# Side-chain changes in a minibinder against AbiEi

The surface covered by this binder lies toward the C-terminal end of the target sequence, where helices and their connecting loops present a mix of nonpolar and charged side chains. The target is the abortive infection protein AbiEi from Bifidobacterium, possibly just one domain of it, and the binder is a helical, 81-residue miniprotein.

Target sequence: MGYLPVSEMERRGVSRTEISRFVREAKLEKAAKGLYVSPNAESDPLFELQYRYPKAIFSHETALFLLGEGERAPLTPTITLLQSSGTARLKNEDVTVRKVADNRFTIGLASAITMFGHTVRVYDLERTICDLFRSRSTVDPQDLQSAFQNYMRSAHTDLVKLMNYAREFRLVNVMRPYLEAVMPAWFTGEFIL

Starting binder: MMSLEEFDEKIKRLIKKAFERGASPKMAIIPLDWLALMYIEELEEQEKKGGSSSSSSKEEAAEKVYKILEEFRKEVEEYER

In silico complex, binder last:
Amino acid sequence: MGYLPVSEMERRGVSRTEISRFVREAKLEKAAKGLYVSPNAESDPLFELQYRYPKAIFSHETALFLLGEGERAPLTPTITLLQSSGTARLKNEDVTVRKVADNRFTIGLASAITMFGHTVRVYDLERTICDLFRSRSTVDPQDLQSAFQNYMRSAHTDLVKLMNYAREFRLVNVMRPYLEAVMPAWFTGEFIL
Amino acid sequence: MMSLEEFDEKIKRLIKKAFERGASPKMAIIPLDWLALMYIEELEEQEKKGGSSSSSSKEEAAEKVYKILEEFRKEVEEYER
């Protein structure tokens, strides 16, 4: 009940002729190149965006929303690309583009289900915290503080994973004051080497 | 830079302080692991500056840091049974 990806149907052995007939008979609409959608289905703009740009991973505020940590969808989605990727094709897309070194691109890669029920690629929560710290000069400091505090209070917190990612991005010292704010009082002042 | 001996003494003091305060074993691990990562980052920075010690000497120091934390983690696991 939704999207018909032509390449996936071909991979499963459905001929181009059979696909064309089904599209015509079911009156499917073209959602993107090689992607059709039922006229009765609601549009899923995040799924369609990632279908058009399959190397893009949802990150930052968009990842928070997709992972159930944000209360509302961001007005403009944020995607992360390889540093080596060109962005010329994205000039007409209403997206915020971030880039990351190619050797760090897959850290924390996961998936989520959109509010319309489709699977998209996203960074997990620990990588998302790191992404927000990496972009801290453009993120509201209160939003950054709140995201970190909400993470630390979550039942699904994996602090070893967070620490390992923070090390990979060289964020250990940057995150220290935020970590100190949620630590027990007996530890106050001990983040000194 | 804090010496390995100074770091070891700091970790042992903090472990003792956490137990004296009745800290949750899980909540005691987090700040100690974070300190260890900060220390390892400083060791790596000294290597990049072209420090006079060999890479095997710096690897030995990092391994002692890891051992200290593993011993503490084993104590925490016993409490979580």

Nothing was measured: the structures were predicted, and the effect of each change was inferred from how the modelled interface was rated. Each candidate was built on the best design so far, the current lead, and compared with it. Residues numbered up to 81 are the binder's, and those above 150 are the target's.

## Candidate 1: L14Y/I40T

Combining L14Y in the first helix with I40T in the second gave a predicted loss. Neither this candidate nor the starting design had a reliably placed complex, so contacts could not explain the difference. The start remained the current lead.

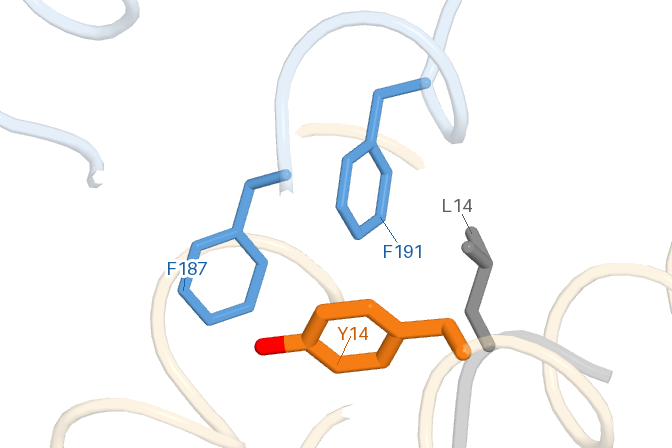
L14Y near target Phe187 and Phe191, with the old binder laid onto the new pose, the old side chain gray, the new one orange and target residues blue. Here and below, any dashes link polar atoms that lie close in one sampled model; the discussion ignores those that don't recur across predictions.

## Candidate 2: W34Y

W34Y, in the second helix, brought a large predicted gain and became the current lead. The placement with Trp34 had been uncertain, but Tyr34 sat against the target's Leu179, Glu180, Met183, Phe187 and Phe191 and hydrogen-bonded to Glu180. Tyrosine probably suited this spot by offering a smaller ring for the nonpolar side chains and a hydroxyl for the acidic one.

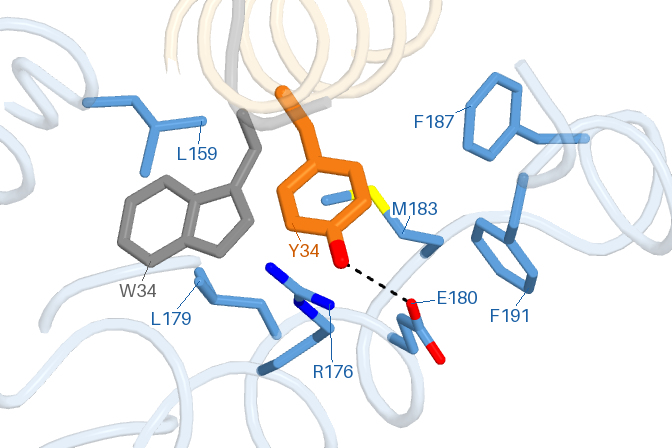
W34Y among target Leu159, Arg176, Leu179, Glu180, Met183, Phe187 and Phe191.

## Candidate 3: L37V

L37V left computed binding about level. Leu37 had touched the target's Leu159, Val160 and Met163, whereas the shorter valine no longer reached Leu159. That contact appeared dispensable, though the current lead kept leucine.

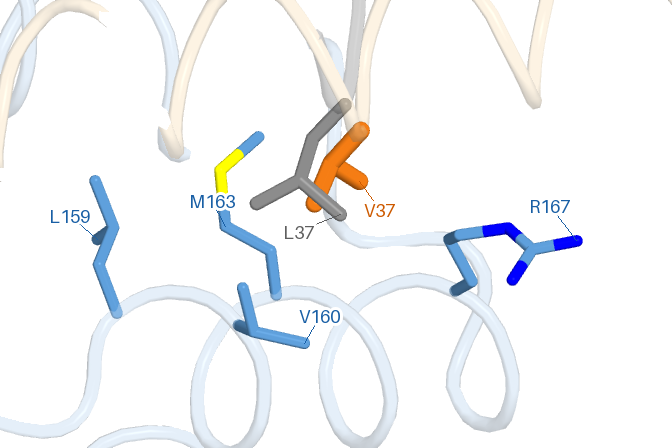
L37V beside target Leu159, Val160, Met163 and Arg167.

## Candidate 4: I30L

I30L was computed to be neutral and was not kept. Leucine retained the target's Leu159 and Met183 as neighbors and exchanged Thr157 for Met152, apparently an even trade between similar side chains.

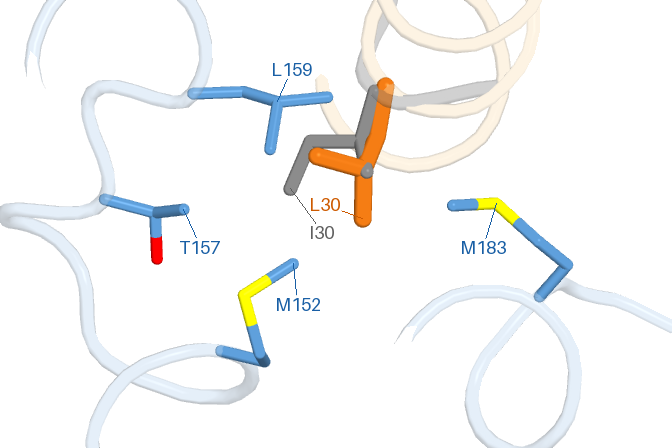
I30L with target Met152, Thr157, Leu159 and Met183.

## Candidate 5: K17R/P31M

Computed binding went up with K17R/P31M, and both changes entered the current lead. In the first helix, Arg17 preserved lysine's salt bridge to the target's Glu190 and its packing against Trp186. It gave up a hydrogen bond to the Trp186 backbone but reached Phe191. In the second helix, Met31 kept proline's contacts with Pro184, Trp186 and Phe187, though not Met183.

Arginine's flat end can lie against aromatic rings, and replacing proline may steady a helix. Either could have helped, but neither change was tested alone.

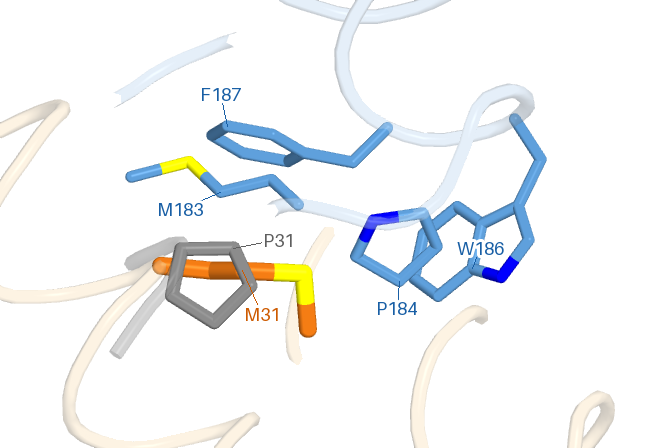
P31M next to target Met183, Pro184, Trp186 and Phe187.

## Candidate 6: R21E/D33A

R21E/D33A was computed to be unfavorable and was dropped. Glu21 still rested against the target's Trp186, while Ala33 touched Leu159 and Met163 where aspartate had touched Leu159 and Val160. The binder's Tyr34 and Leu37 both lost Leu159. Either that rearrangement or the reversed charge at position 21 might have been responsible.

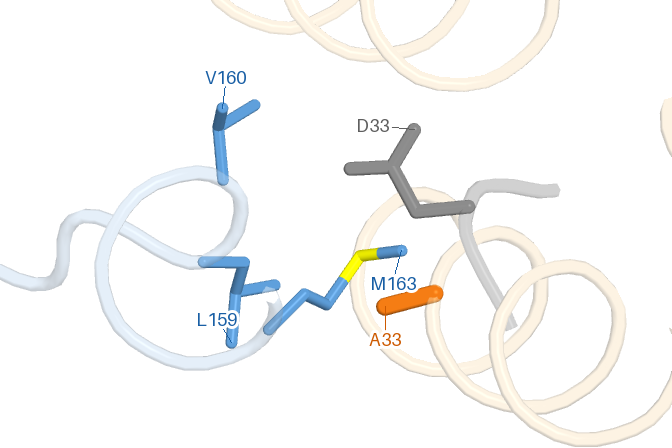
D33A near target Leu159, Val160 and Met163.

## Candidate 7: I40M

With I40M, predicted binding stayed much the same. Neither side chain made a consistent target contact from this second-helix position, and isoleucine was retained.

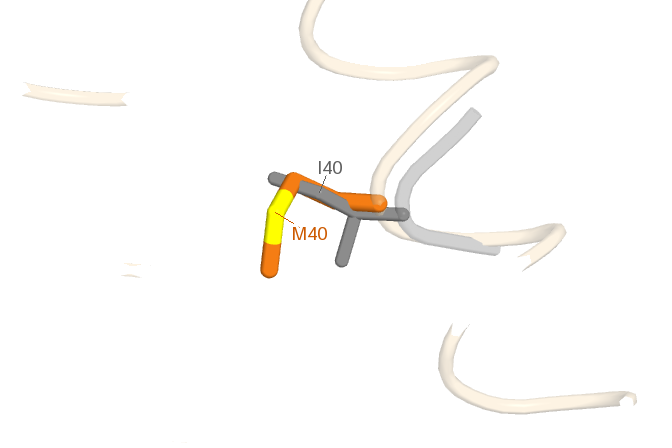
I40M, with no target residue close enough to be drawn.

## Candidate 8: M27F

M27F produced a large predicted loss and was discarded. Met27 had touched the target's Pro184, and phenylalanine added Met183. Elsewhere, however, the binder's Lys10 shifted from Phe191 to Glu190, and Leu14 lost Trp186. A rigid ring against this target loop may have displaced the binder where flexible methionine could adapt.

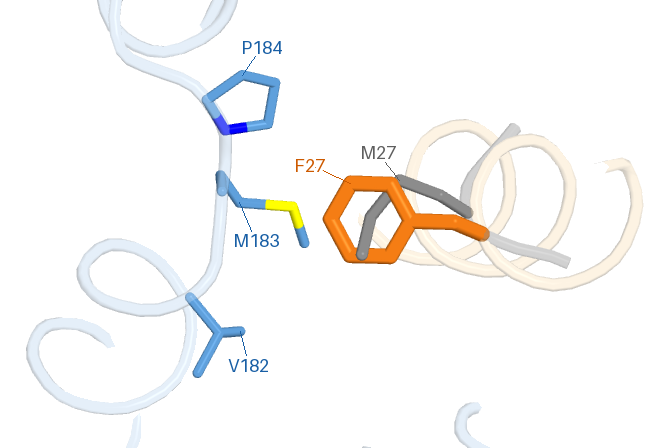
M27F beside target Val182, Met183 and Pro184.

## Candidate 9: E44M

E44M gave neither a clear predicted gain nor a loss. Both glutamate and methionine only grazed the target's Arg167, suggesting that little depended on this peripheral position. Glu44 stayed.

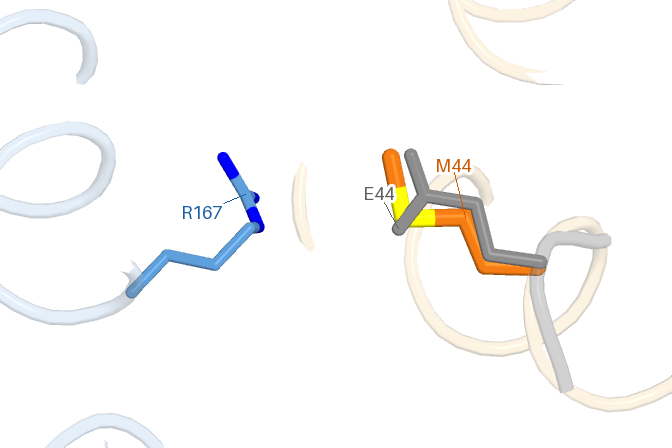
E44M near target Arg167.

## Candidate 10: I30L

Applied to the lead that now carried Arg17 and Met31, I30L was again computed to be neutral. Isoleucine had touched the target's Met152 and Thr157, while leucine touched Met152, Leu159 and Met183. The broader contact brought no evident benefit, and Ile30 remained.

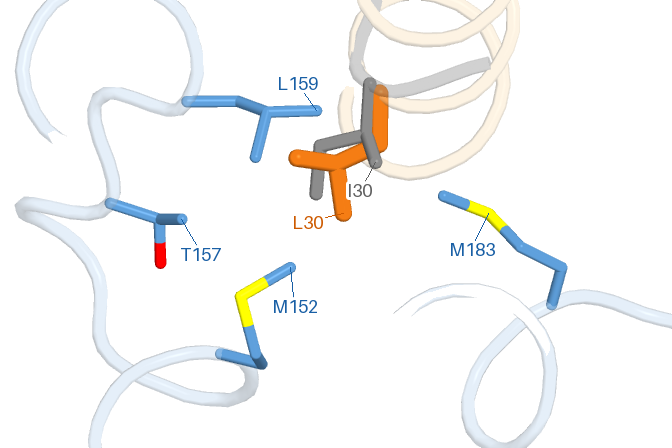
I30L surrounded by target Met152, Thr157, Leu159 and Met183.

## Candidate 11: I11L

I11L was computed to be favorable and joined the current lead. Neither residue made steady contact with the target, but the binder's Ala18 now met Trp186, and Tyr66 in the third helix met Val160. The effect was presumably indirect: leucine favors helices more than isoleucine does and may have adjusted the binder's internal packing.

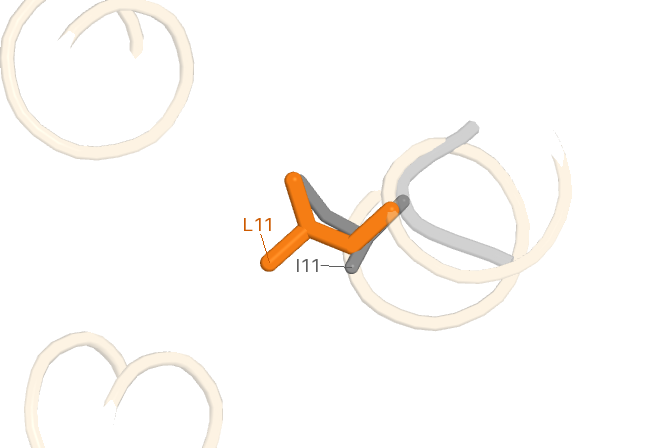
I11L, with no target residue near enough to appear.

## Candidate 12: L14V/I30L

Computed binding went down with L14V/I30L, so neither change was kept. Val14 held on to the target's Phe187 and Phe191 but lost leucine's contact with Trp186. Leu30 kept Met152 and swapped Thr157 for Leu159. Since I30L alone had been neutral in earlier leads, the shortened side chain at position 14 was the likelier cause.

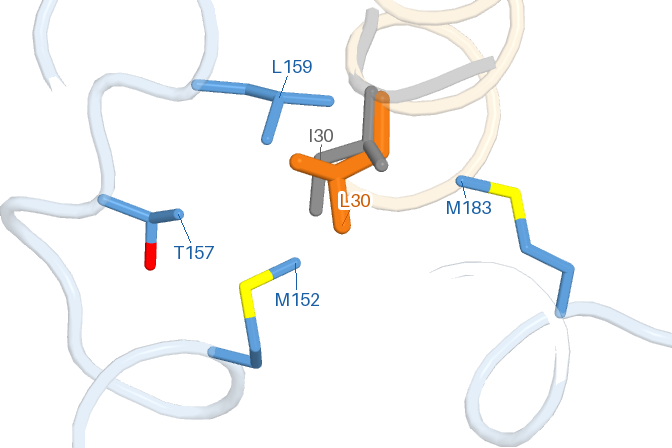
I30L alongside target Met152, Thr157, Leu159 and Met183.

## Candidate 13: R13E/L37V

R13E/L37V made no appreciable difference to predicted binding and was not carried forward. Glu13 lay against the target's Phe191 as arginine had, suggesting that this contact did not need a positive charge. Val37 again fell short of Leu159, and the binder's Glu41 moved its salt bridge from Arg176 to Arg167.

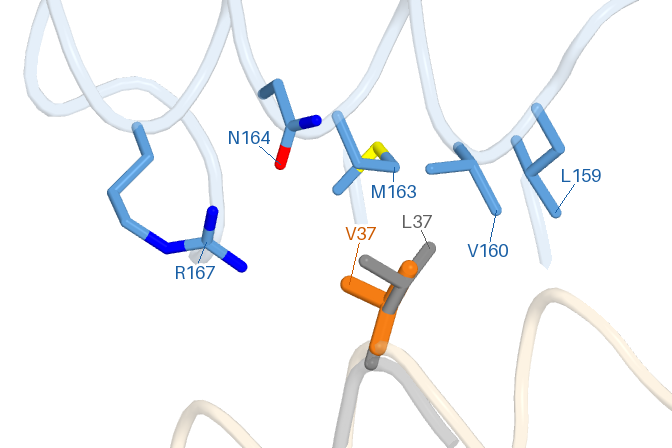
L37V with target Leu159, Val160, Met163, Asn164 and Arg167.

## Candidate 14: D33A/L43V

The D33A/L43V pair led to a predicted loss and was set aside. Position 43 had no regular target contact before or after. Ala33 again traded the target's Val160 for Met163, and Tyr34 again lost Leu159. The repeated pattern cast suspicion on D33A, but it was never isolated, and valine could also have weakened the second helix.

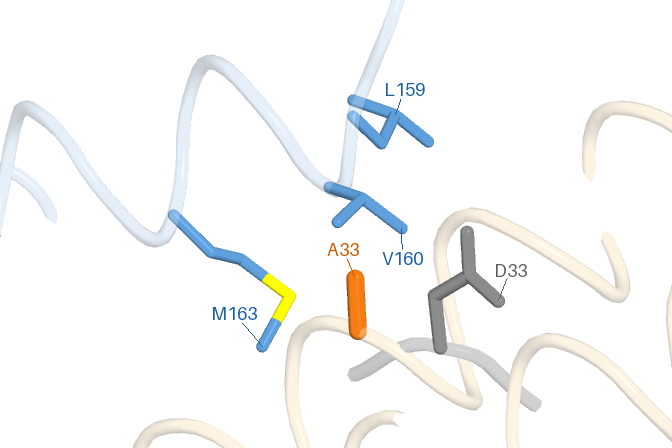
D33A facing target Leu159, Val160 and Met163.

## Candidate 15: L14I

L14I was computed to be unfavorable, leaving the current lead unchanged. Like valine, isoleucine touched the target's Phe187 and Phe191 but missed Trp186. The binder's Lys10 and Arg17 also lost Phe191. Because isoleucine and leucine are the same size, shape probably mattered: branching next to the backbone seemed to fit these rings less well.

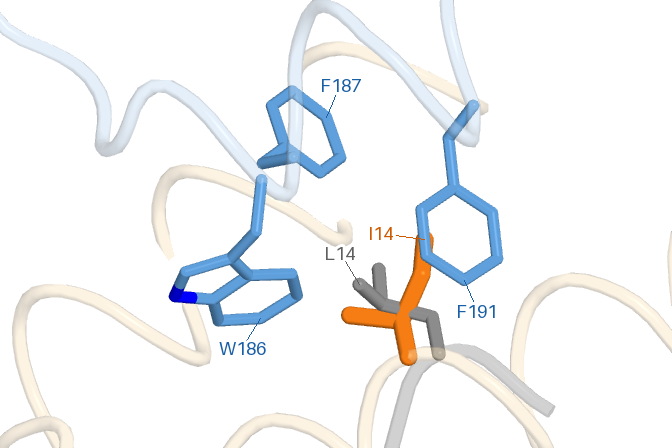
L14I against target Trp186, Phe187 and Phe191.

## Candidate 16: L35K

Computed binding fell sharply with L35K, and the change was rejected. Leu35 had nestled against the target's Phe187 and Phe191. Lysine kept both, added Glu190 and hydrogen-bonded to the backbones of Glu190 and Phe191. Meanwhile, the binder's Arg13 and Arg17 lost Phe191, and Lys10 lost its hydrogen bond to that residue. The new bonds apparently could not repay the cost of placing a charge in an aromatic patch and rearranging its neighbors.

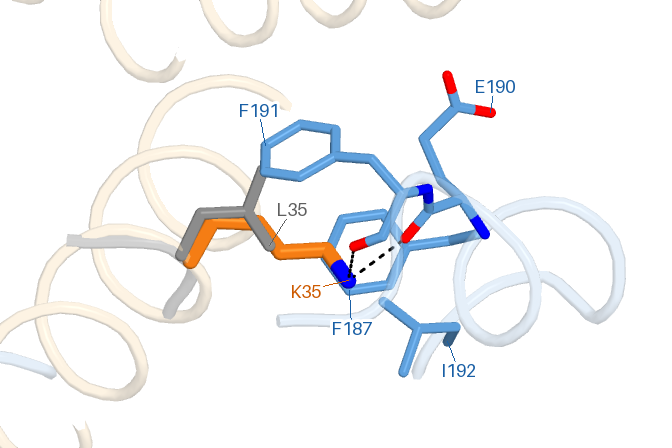
L35K among target Phe187, Glu190, Phe191 and Ile192.

## Candidate 17: E41M

E41M was about even with the current lead in predicted binding and was not adopted. Glutamate's salt bridge to the target's Arg176 gave way to methionine packing against Arg167 and Val172. Either kind of interaction seemed acceptable here.

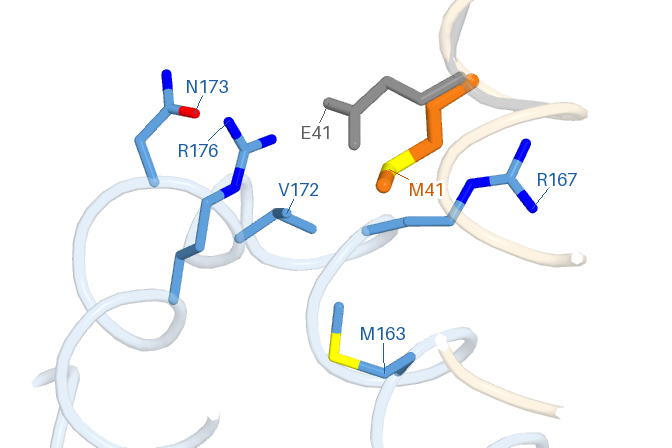
E41M near target Met163, Arg167, Val172, Asn173 and Arg176.

## The resulting design

The best design overall was candidate 11, carrying I11L/K17R/P31M/W34Y. It showed a large predicted gain over the start and had a confidently modelled interface.

Final binder: MMSLEEFDEKLKRLIKRAFERGASPKMAIIMLDYLALMYIEELEEQEKKGGSSSSSSKEEAAEKVYKILEEFRKEVEEYER

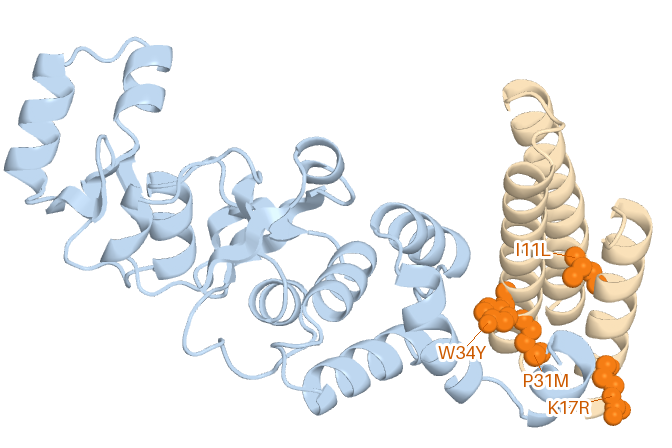
The whole final complex, with the target pale blue, the binder pale orange and side chains that differ from the start as orange spheres.

## What this target wants from a binder

The predictions favored close, largely nonpolar packing around the target's Trp186, Phe187 and Phe191. On the binder, that meant leucine at positions 14 and 35, with Arg17 and Met31 favored as a pair and Arg17 also bridging to Glu190. Tyrosine at 34 gave the largest predicted gain, covering the patch around Leu179 and Met183 while hydrogen-bonding to Glu180. Flexible methionine suited position 27 beside Pro184, and leucine at 11 appeared to help indirectly.

The final model also had Lys10 hydrogen-bonding to the backbone of the target's Phe191, and Lys26 to the backbone from Met152 to Ser154, although neither position was varied. Binder positions 13, 30, 37, 40, 41 and 44 tolerated the alternatives tried in the current lead without a clear predicted loss, so the salt bridges at 41 and 44 looked optional.

The predictions argued most strongly against a bulky ring at 27 and a lysine at 35. They also disfavored beta-branched residues at 14 and, less certainly, alanine at 33. Extra contacts at a changed residue were a poor guide when the packing around the target's aromatic cluster was disturbed.